The surface this nanobody covers is mostly helical: a hydrophobic patch of valine, isoleucine, leucine and tryptophan, bordered by charged side chains and flanked by two polar loops. It belongs to an Ltp family lipoprotein from Bacillota, and the sequence here may be a single domain of it.

Target: MQEKALHDDSVSVEYINALIKGIEYAKEMNMSKQRVYDQLSSDYGEQFSQDAAAWAVAHMSDIDWNANALAKAKFYRDDMHMSNNRVYQQLTSDYGERFTKEEADYAMAHIDSAD

Starting nanobody: EVQLVESGGGLVQPGGSLRLSCAASGRTLSDLVNAWYRQAPGKGRELVAGIVPDGITAYADSVKGRFTISRDNAKNTLYLQMNSLRPEDTAVYYCVAVDLSSYSSSSLPRKDFIYWGQGTLVTVSS

A model of the two together, with the target as the first chain:
């Protein structure tokens, strides 16, 4: 719901572009929420403003971040042949996937599921 | 699956107005990012206006103040009201919807979450 009585509540199309690109990263590359923000705002990434990247990620609450963590966990275990402990480290590391503890815990609990 | 059908394009004189419509089926537009893109002859596609589920709108600088994006949720229809039209607004206009949700992770190509209409031609000429 827009707040039309107080000020101009439109945003730059940069914000919509950041949102669409963020959705692409989350759905195509199974990124964590934090990695999407990093990729959108980084000087070596998409170079959206920090405001646009933050706004974009705030509008991505319907992405299933647990499912992304699970997809990444299966990749690291099955394709990269990592132990469960190393998969967990890769999921949560600041230099890895940057999933939350809750998301990584979900991934490891479901890693043997068909889904 | 989302189907998007645009209408309302045509020939109009500079300074005139047109209202584009985009009827959607398969999904509720208010659950999606909705946008209008345009492609002028010999140019790439350009995001013109967008509206997100919470109602925040966005406009390209070139159309701000002249174009208004809106959505009628009862009719599941997206609109673009175009006022003070200029020859440089001549383009094919596309309705676009982007699915923000994830139902399960997939390793398949991701184009299934961005849906495009077939476009409607707007010509602004005296």
């Amino acid at each position: 719901m827009q707040e039309k009585a107080l000020h101009d509540d439109s945003v730059s199309v940069e914000y919509i572009n950041a949102l669409i690109k963020g959705i692409e990263y989350a759905k195509e590359m199974n990124m964590s929420k934090q990695r999407v923000y990093d990729q959108l705002s980084s000087d070596y990434g998409e170079q959206f403003s920090q405001d646009a990247a933050a706004w974009a990620v705030a509008h991505m609450s319907d992405i299933d971040w647990n499912a992304n963590a699970l997809a990444k966990a299966k990749f690291y275990r099955d394709d990269m042949h990592m132990s469960n402990n190393r998969v967990y480290q890769q999921l949560t590391s600041d230099y890895g996937e940057r999933f939350t503890k809750e998301e990584a815990d979900y991934a490891m609990a479901h890693i043997d599921s068909a889904d | 699956e989302v189907q998007l059908v645009e209408s309302g394009g045509g020939l109009v004189q500079p300074g005139g107005s047109l209202r584009l419509s985009c009827a959607a089926s398969g999904r509720t537009l208010s659950d999606l990012v909705n946008a209008w893109y345009r492609q002028a002859p010999g140019k790439g596609r350009e995001l013109v206006a967008g509206i997100v589920p919470d109602g925040i709108t966005a406009y390209a600088d070139s159309v701000k103040g002249r174009f208004t994006i809106s959505r009628d949720n009862a009719k599941n229809t997206l609109y673009l009201q175009m006022n003070s039209l200029r020859p440089e607004d001549t383009a094919v206009y596309y309705c676009v919807a982007v699915d923000l949700s994830s139902y399960s992770s997939s390793s398949l190509p991701r184009k299934d979450f961005i849906y495009w209409g077939q476009g409607t031609l707007v010509t602004v000429s005296s």

Numbering is sequential along each chain, with no antibody scheme applied. At the start, the binder's CDR2 and nearby framework sit over target S10, V11, V13, I16, W55 and H59, while CDR3 covers the helix face from L19 to E28 and the D62 to D64 loop. All structures and binding outcomes here are computational predictions, not measurements. Each mutant is made from, and compared with, the current lead, meaning the best design so far.

## Mutant 1: I56D

Predicted affinity falls with I56D in CDR2. The isoleucine rests against target V11 and W55, and the mutant has no reliable bound pose. A carboxylate is probably a poor replacement here, since it must shed water to sit beside nonpolar side chains. The starting design remains the current lead.

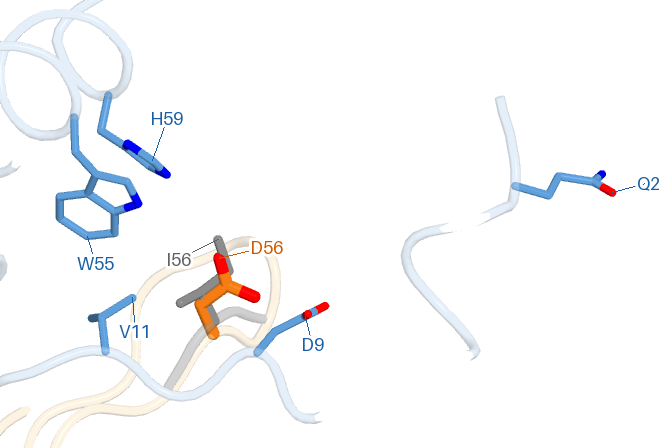
I56D near target V11, W55 and H59, with the old side chain gray, the new one orange and target residues blue. In every panel, a dashed line is a polar contact in that particular model; the description keeps to bonds found in a majority of the models.

## Mutant 2: D54V/R110Y

Combining D54V in CDR2 with R110Y in CDR3 lowers predicted affinity. Binder D54 hydrogen bonds to target H59, while R110 bonds to the backbone of target K27 and lies against K27 and E28. Valine has no polar side chain to offer, and tyrosine lacks arginine's charge and flexibility. Either could matter, but the mutant's placement is uncertain, and neither is kept.

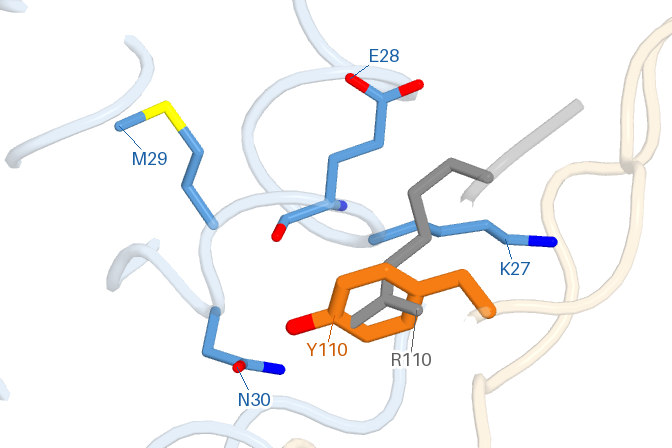
R110Y, laid onto the earlier design's pose, near target K27, E28 and N30.

## Mutant 3: D54E/G55D

The CDR2 pair D54E/G55D also brings predicted affinity down. Glutamate keeps the charge but may be too long for the bond to target H59. Binder G55 has no steady target contact, though glycine can allow turns that other residues strain. Without a dependable pose these remain guesses, and the current lead stands.

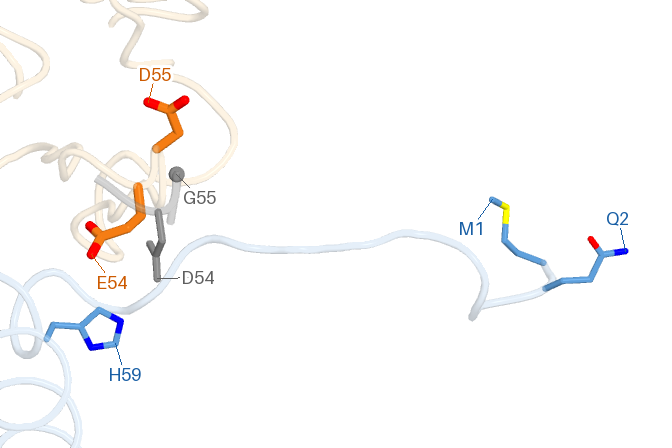
D54E/G55D beside target M1, Q2 and H59.

## Mutant 4: S102D

Predicted affinity rises with S102D in CDR3. Like the serine, the aspartate makes a backbone-to-backbone hydrogen bond with target D62 and touches I63 and D64. It adds a bond to the backbone of target D64, and binder R110 gains one to target N68. Despite the acidic neighbours, a carboxylate can accept a bond from a backbone NH, which may help settle CDR3. This becomes the current lead.

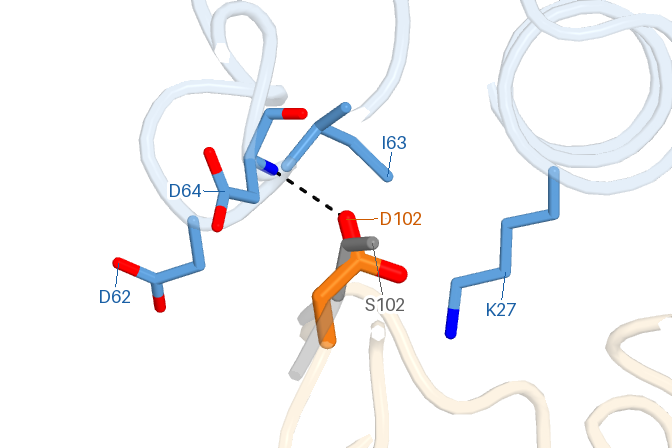
S102D with target K27, D62, I63 and D64.

## Mutant 5: T57V/S101D

With T57V in CDR2 and S101D in CDR3, predicted affinity falls sharply. Binder T57 pairs its backbone with target V11, which valine could in principle do too. Binder S101 has a backbone hydrogen bond to target K27 and touches D62, so an aspartate there might repel that acid. No trustworthy pose emerges to separate the two effects, and both are dropped.

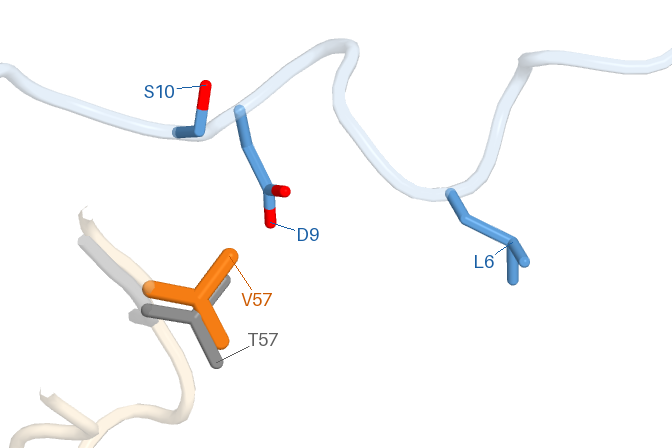
T57V near target L6, D9 and S10.

## Mutant 6: T57R/L108Q

T57R/L108Q raises predicted affinity and becomes the current lead. The contacts do not explain why. Arginine keeps the same backbone bond to target V11, and CDR3 position 108 has no persistent contact before or after. The binder even loses the bond from its K64 to target S10 and the packing of its I114 against target E24.

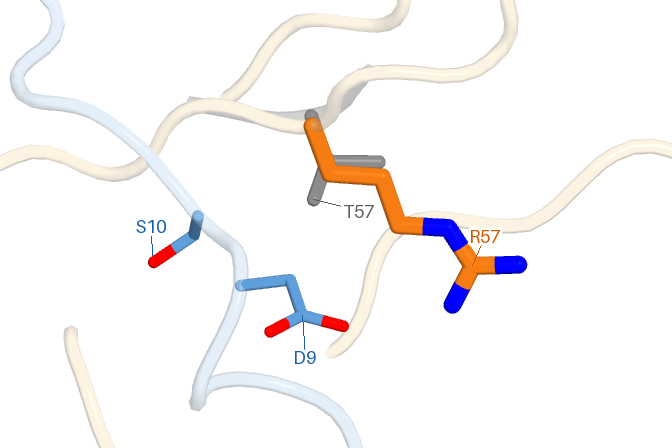
T57R beside target D9 and S10.

## Mutant 7: Y59L/D102F

A large fall in predicted affinity follows Y59L/D102F. In the current lead, Y59 of CDR2 touches target H7 and S10 and shares a backbone bond with V11, while binder D102 holds the target's D62 to D64 loop. Phenylalanine puts bulk without side-chain hydrogen bonding against that polar loop, and leucine shortens the reach of position 59. Both are plausible costs, though the mutant cannot be placed with confidence. Neither carries forward.

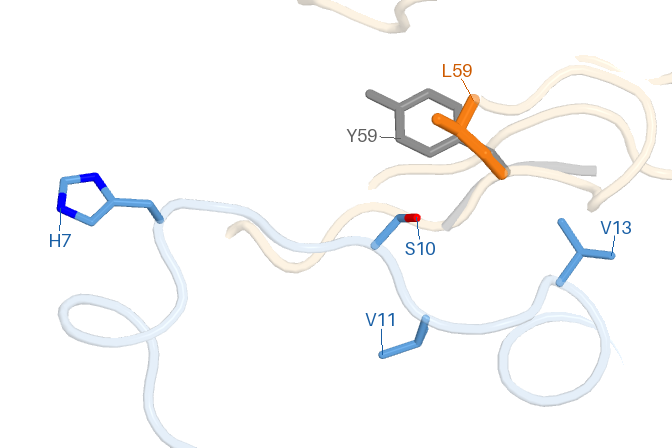
Y59L with target H7, S10, V11 and V13.

## Mutant 8: R110Y

On its own, R110Y lowers predicted affinity. The arginine now hydrogen bonds to target N30, N68 and the backbone of A26, and leans on K27. Tyrosine keeps no steady contact at all. This suggests that the site favors a long side chain ending in several hydrogen bond donors, which a phenol cannot imitate. R110 stays.

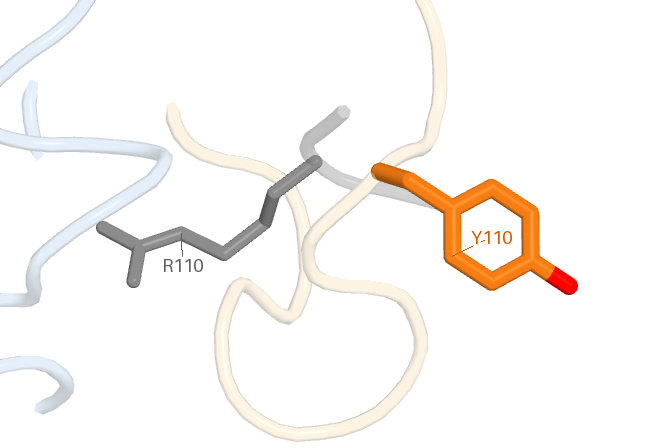
R110Y, with the old binder laid onto the new pose and no target residue close enough to draw.

## Mutant 9: V52F/L100K

Predicted affinity drops steeply for V52F/L100K, and the current lead is unchanged. V52 in CDR2 touches target W55, and L100 in CDR3 sits on target L19 and I23. The mutant's binding mode is unresolved, but phenylalanine may crowd the tryptophan, and lysine would bring a charge onto the hydrophobic helix face.

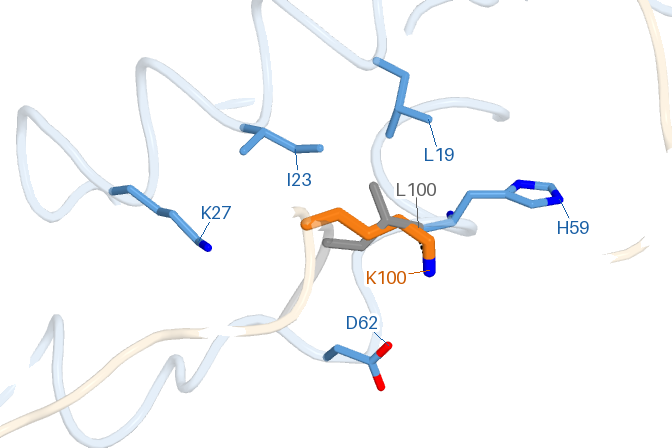
L100K among target L19, I23, K27, H59 and D62.

## Mutant 10: R57Y/I114K

With R57Y/I114K, predicted affinity rises. The tyrosine retains the backbone bond to target V11 and adds packing against E3. In CDR3, I114 only grazes target I20 and E24, whereas lysine forms a salt bridge with E24.

Elsewhere, binder L47, V52 and Y103 gain contacts with target N17, I16 and D62, respectively. Binder I56 lets go of target W55, and binder Y59 of target S10 and V11. The ring packing and the charge pair could each contribute, and both substitutions enter the current lead.

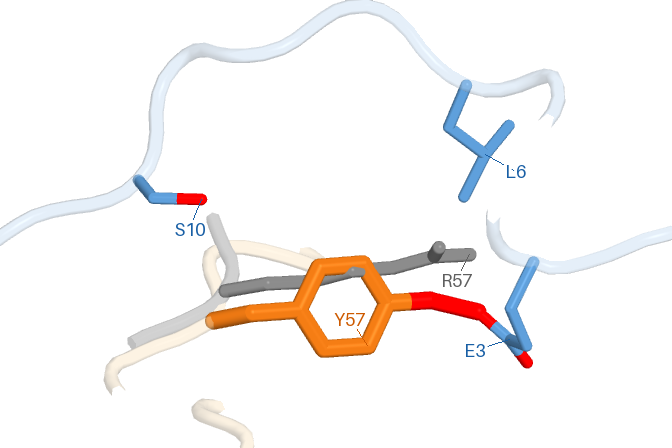
R57Y near target E3, L6 and S10.

## Mutant 11: D99R/R110K

The CDR3 pair D99R/R110K sends predicted affinity far down. Binder D99 has a backbone hydrogen bond to target K27, and R110 by now also reaches the backbone of target D64. Neither replacement holds a steady contact. The pose shifts, and binder L47 loses target N17 while V52 loses target I16 and W55. Arginine at 99 may repel target K27, and lysine at 110 probably cannot span the arginine's many partners. Both are discarded.

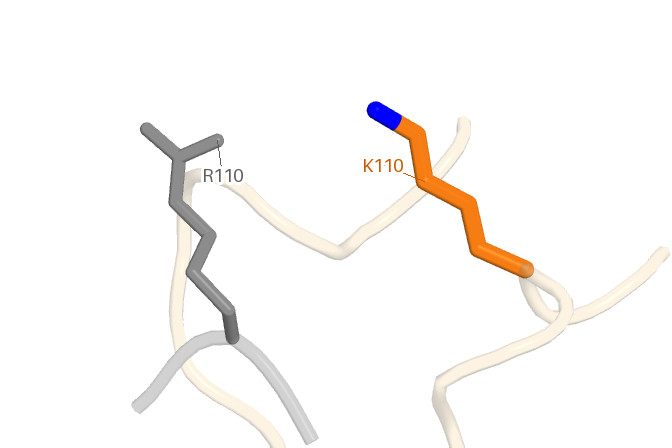
R110K, with the old binder laid onto the new pose and no target residue within drawing range.

## Mutant 12: D112P/K114I

Predicted affinity falls heavily with D112P/K114I, so the current lead holds. Isoleucine trades the salt bridge to target E24 for simple packing, and binder L47, Y57 and A60 lose target N17, E3 and V13, respectively. Position 112 has no lasting target contact in either form, but proline could distort CDR3, so the lost charge pair cannot take all the blame.

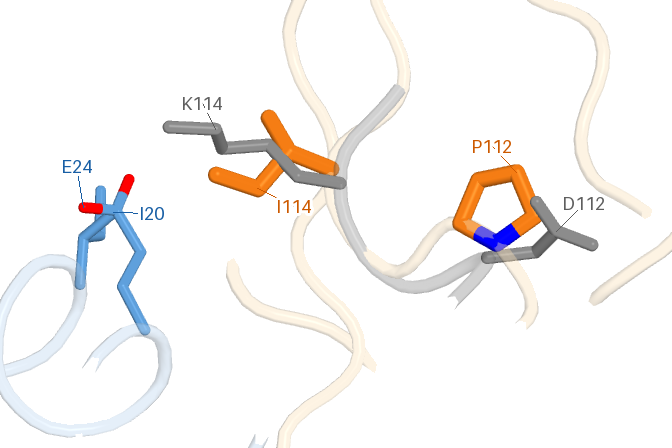
D112P/K114I with target I20 and E24.

## Mutant 13: G50L/Y103H

G50L/Y103H causes another steep fall in predicted affinity. G50 in CDR2 just brushes target I16 and may have no room for a leucine. Y103 in CDR3 lies against target D62 and D64, which the smaller histidine might cover less well. No convincing pose is available to check either idea, and neither substitution is retained.

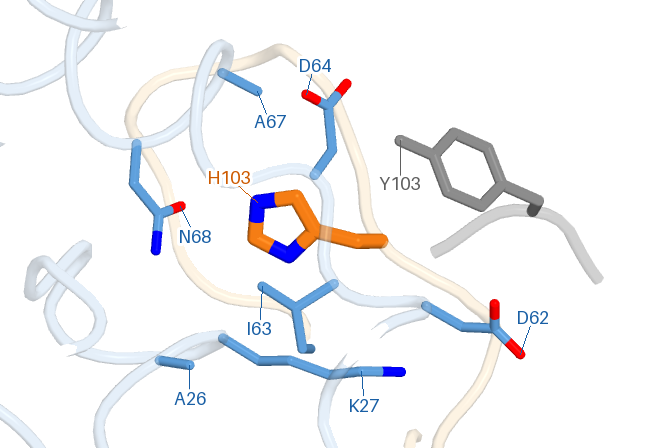
Y103H, laid onto the earlier design's pose, near target D62, I63, D64 and N68.

## Mutant 14: V33S/R110L

For V33S/R110L, predicted affinity falls a long way. V33 in CDR1 makes only glancing contact with target I16 and L19, though serine would make that spot more polar. Leucine at 110 cannot supply arginine's side-chain bonds to target N30, N68 and the nearby backbone. That fits the R110Y result, but this pose is uncertain and the two effects are mixed. The current lead stays.

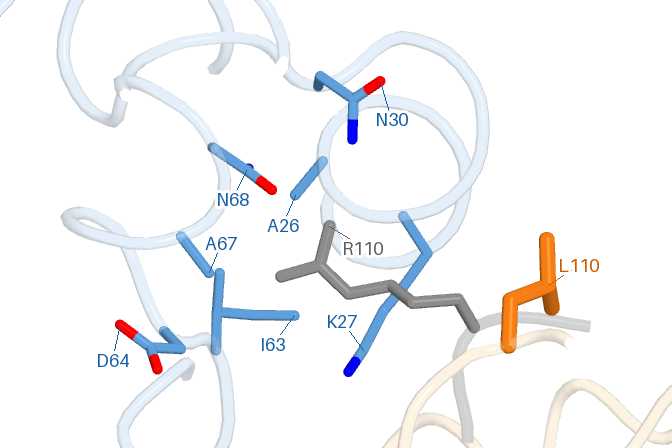
R110L with target A26, K27, N30, D64 and N68.

## Mutant 15: Y57T/D102S

Restoring two starting residues with Y57T/D102S lowers predicted affinity. Threonine keeps the backbone bond to target V11 but loses E3. Serine keeps all of the aspartate's contacts, including the bond to the backbone of target D64, so that bond alone is unlikely to explain the earlier S102D gain.

Binder V52, L100 and S101 lose target I16, L19 and D62, respectively, while binder I56 and V98 gain target W55 and I23. The cost may lie in the missing ring or in this wider repacking. The reversions are not kept.

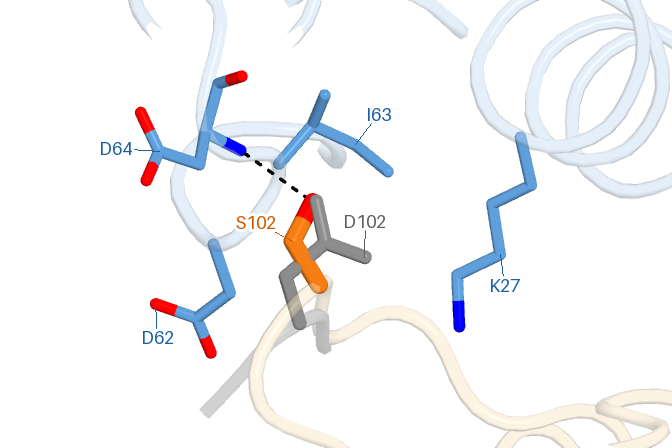
D102S beside target K27, D62, I63 and D64.

## The final design and what the target wants

The best design overall is mutant 10, which differs from the start by T57Y/S102D/L108Q/I114K. Its predicted affinity is far higher, and its interface is modelled with confidence.

Final nanobody: EVQLVESGGGLVQPGGSLRLSCAASGRTLSDLVNAWYRQAPGKGRELVAGIVPDGIYAYADSVKGRFTISRDNAKNTLYLQMNSLRPEDTAVYYCVAVDLSDYSSSSQPRKDFKYWGQGTLVTVSS

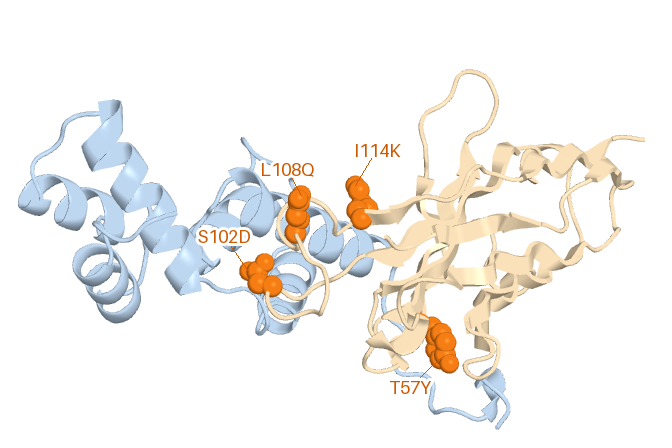
The final complex, with the target pale blue, the binder pale orange and the side chains that differ from the start as orange spheres.

The predictions favor a nonpolar centre, with binder L47, V52, I56, A58, V98 and L100 covering target V11, V13, I16, L19, I20, I23 and W55. On either side, binder positions 57 and 102 pair their backbones with target V11 and D62. Position 57 keeps that bond as threonine, arginine or tyrosine, with tyrosine also reaching target E3. At 102, aspartate is preferred to serine.

Around the rim, they favor specific polar partners. The clearest is arginine at 110, bonding to target N30, N68 and the backbones of A26 and D64. Lysine at 114 opposite target E24 and aspartate at 54 opposite target H59 also look useful, though that evidence comes only from double substitutions.

They argue against an acid at 56 and against replacing R110, even with lysine as part of a pair. Less certainly, since each comes with a second substitution, they disfavor lysine at 100, arginine at 99, aspartate at 101, proline at 112 and extra bulk at 50, 52 or 102.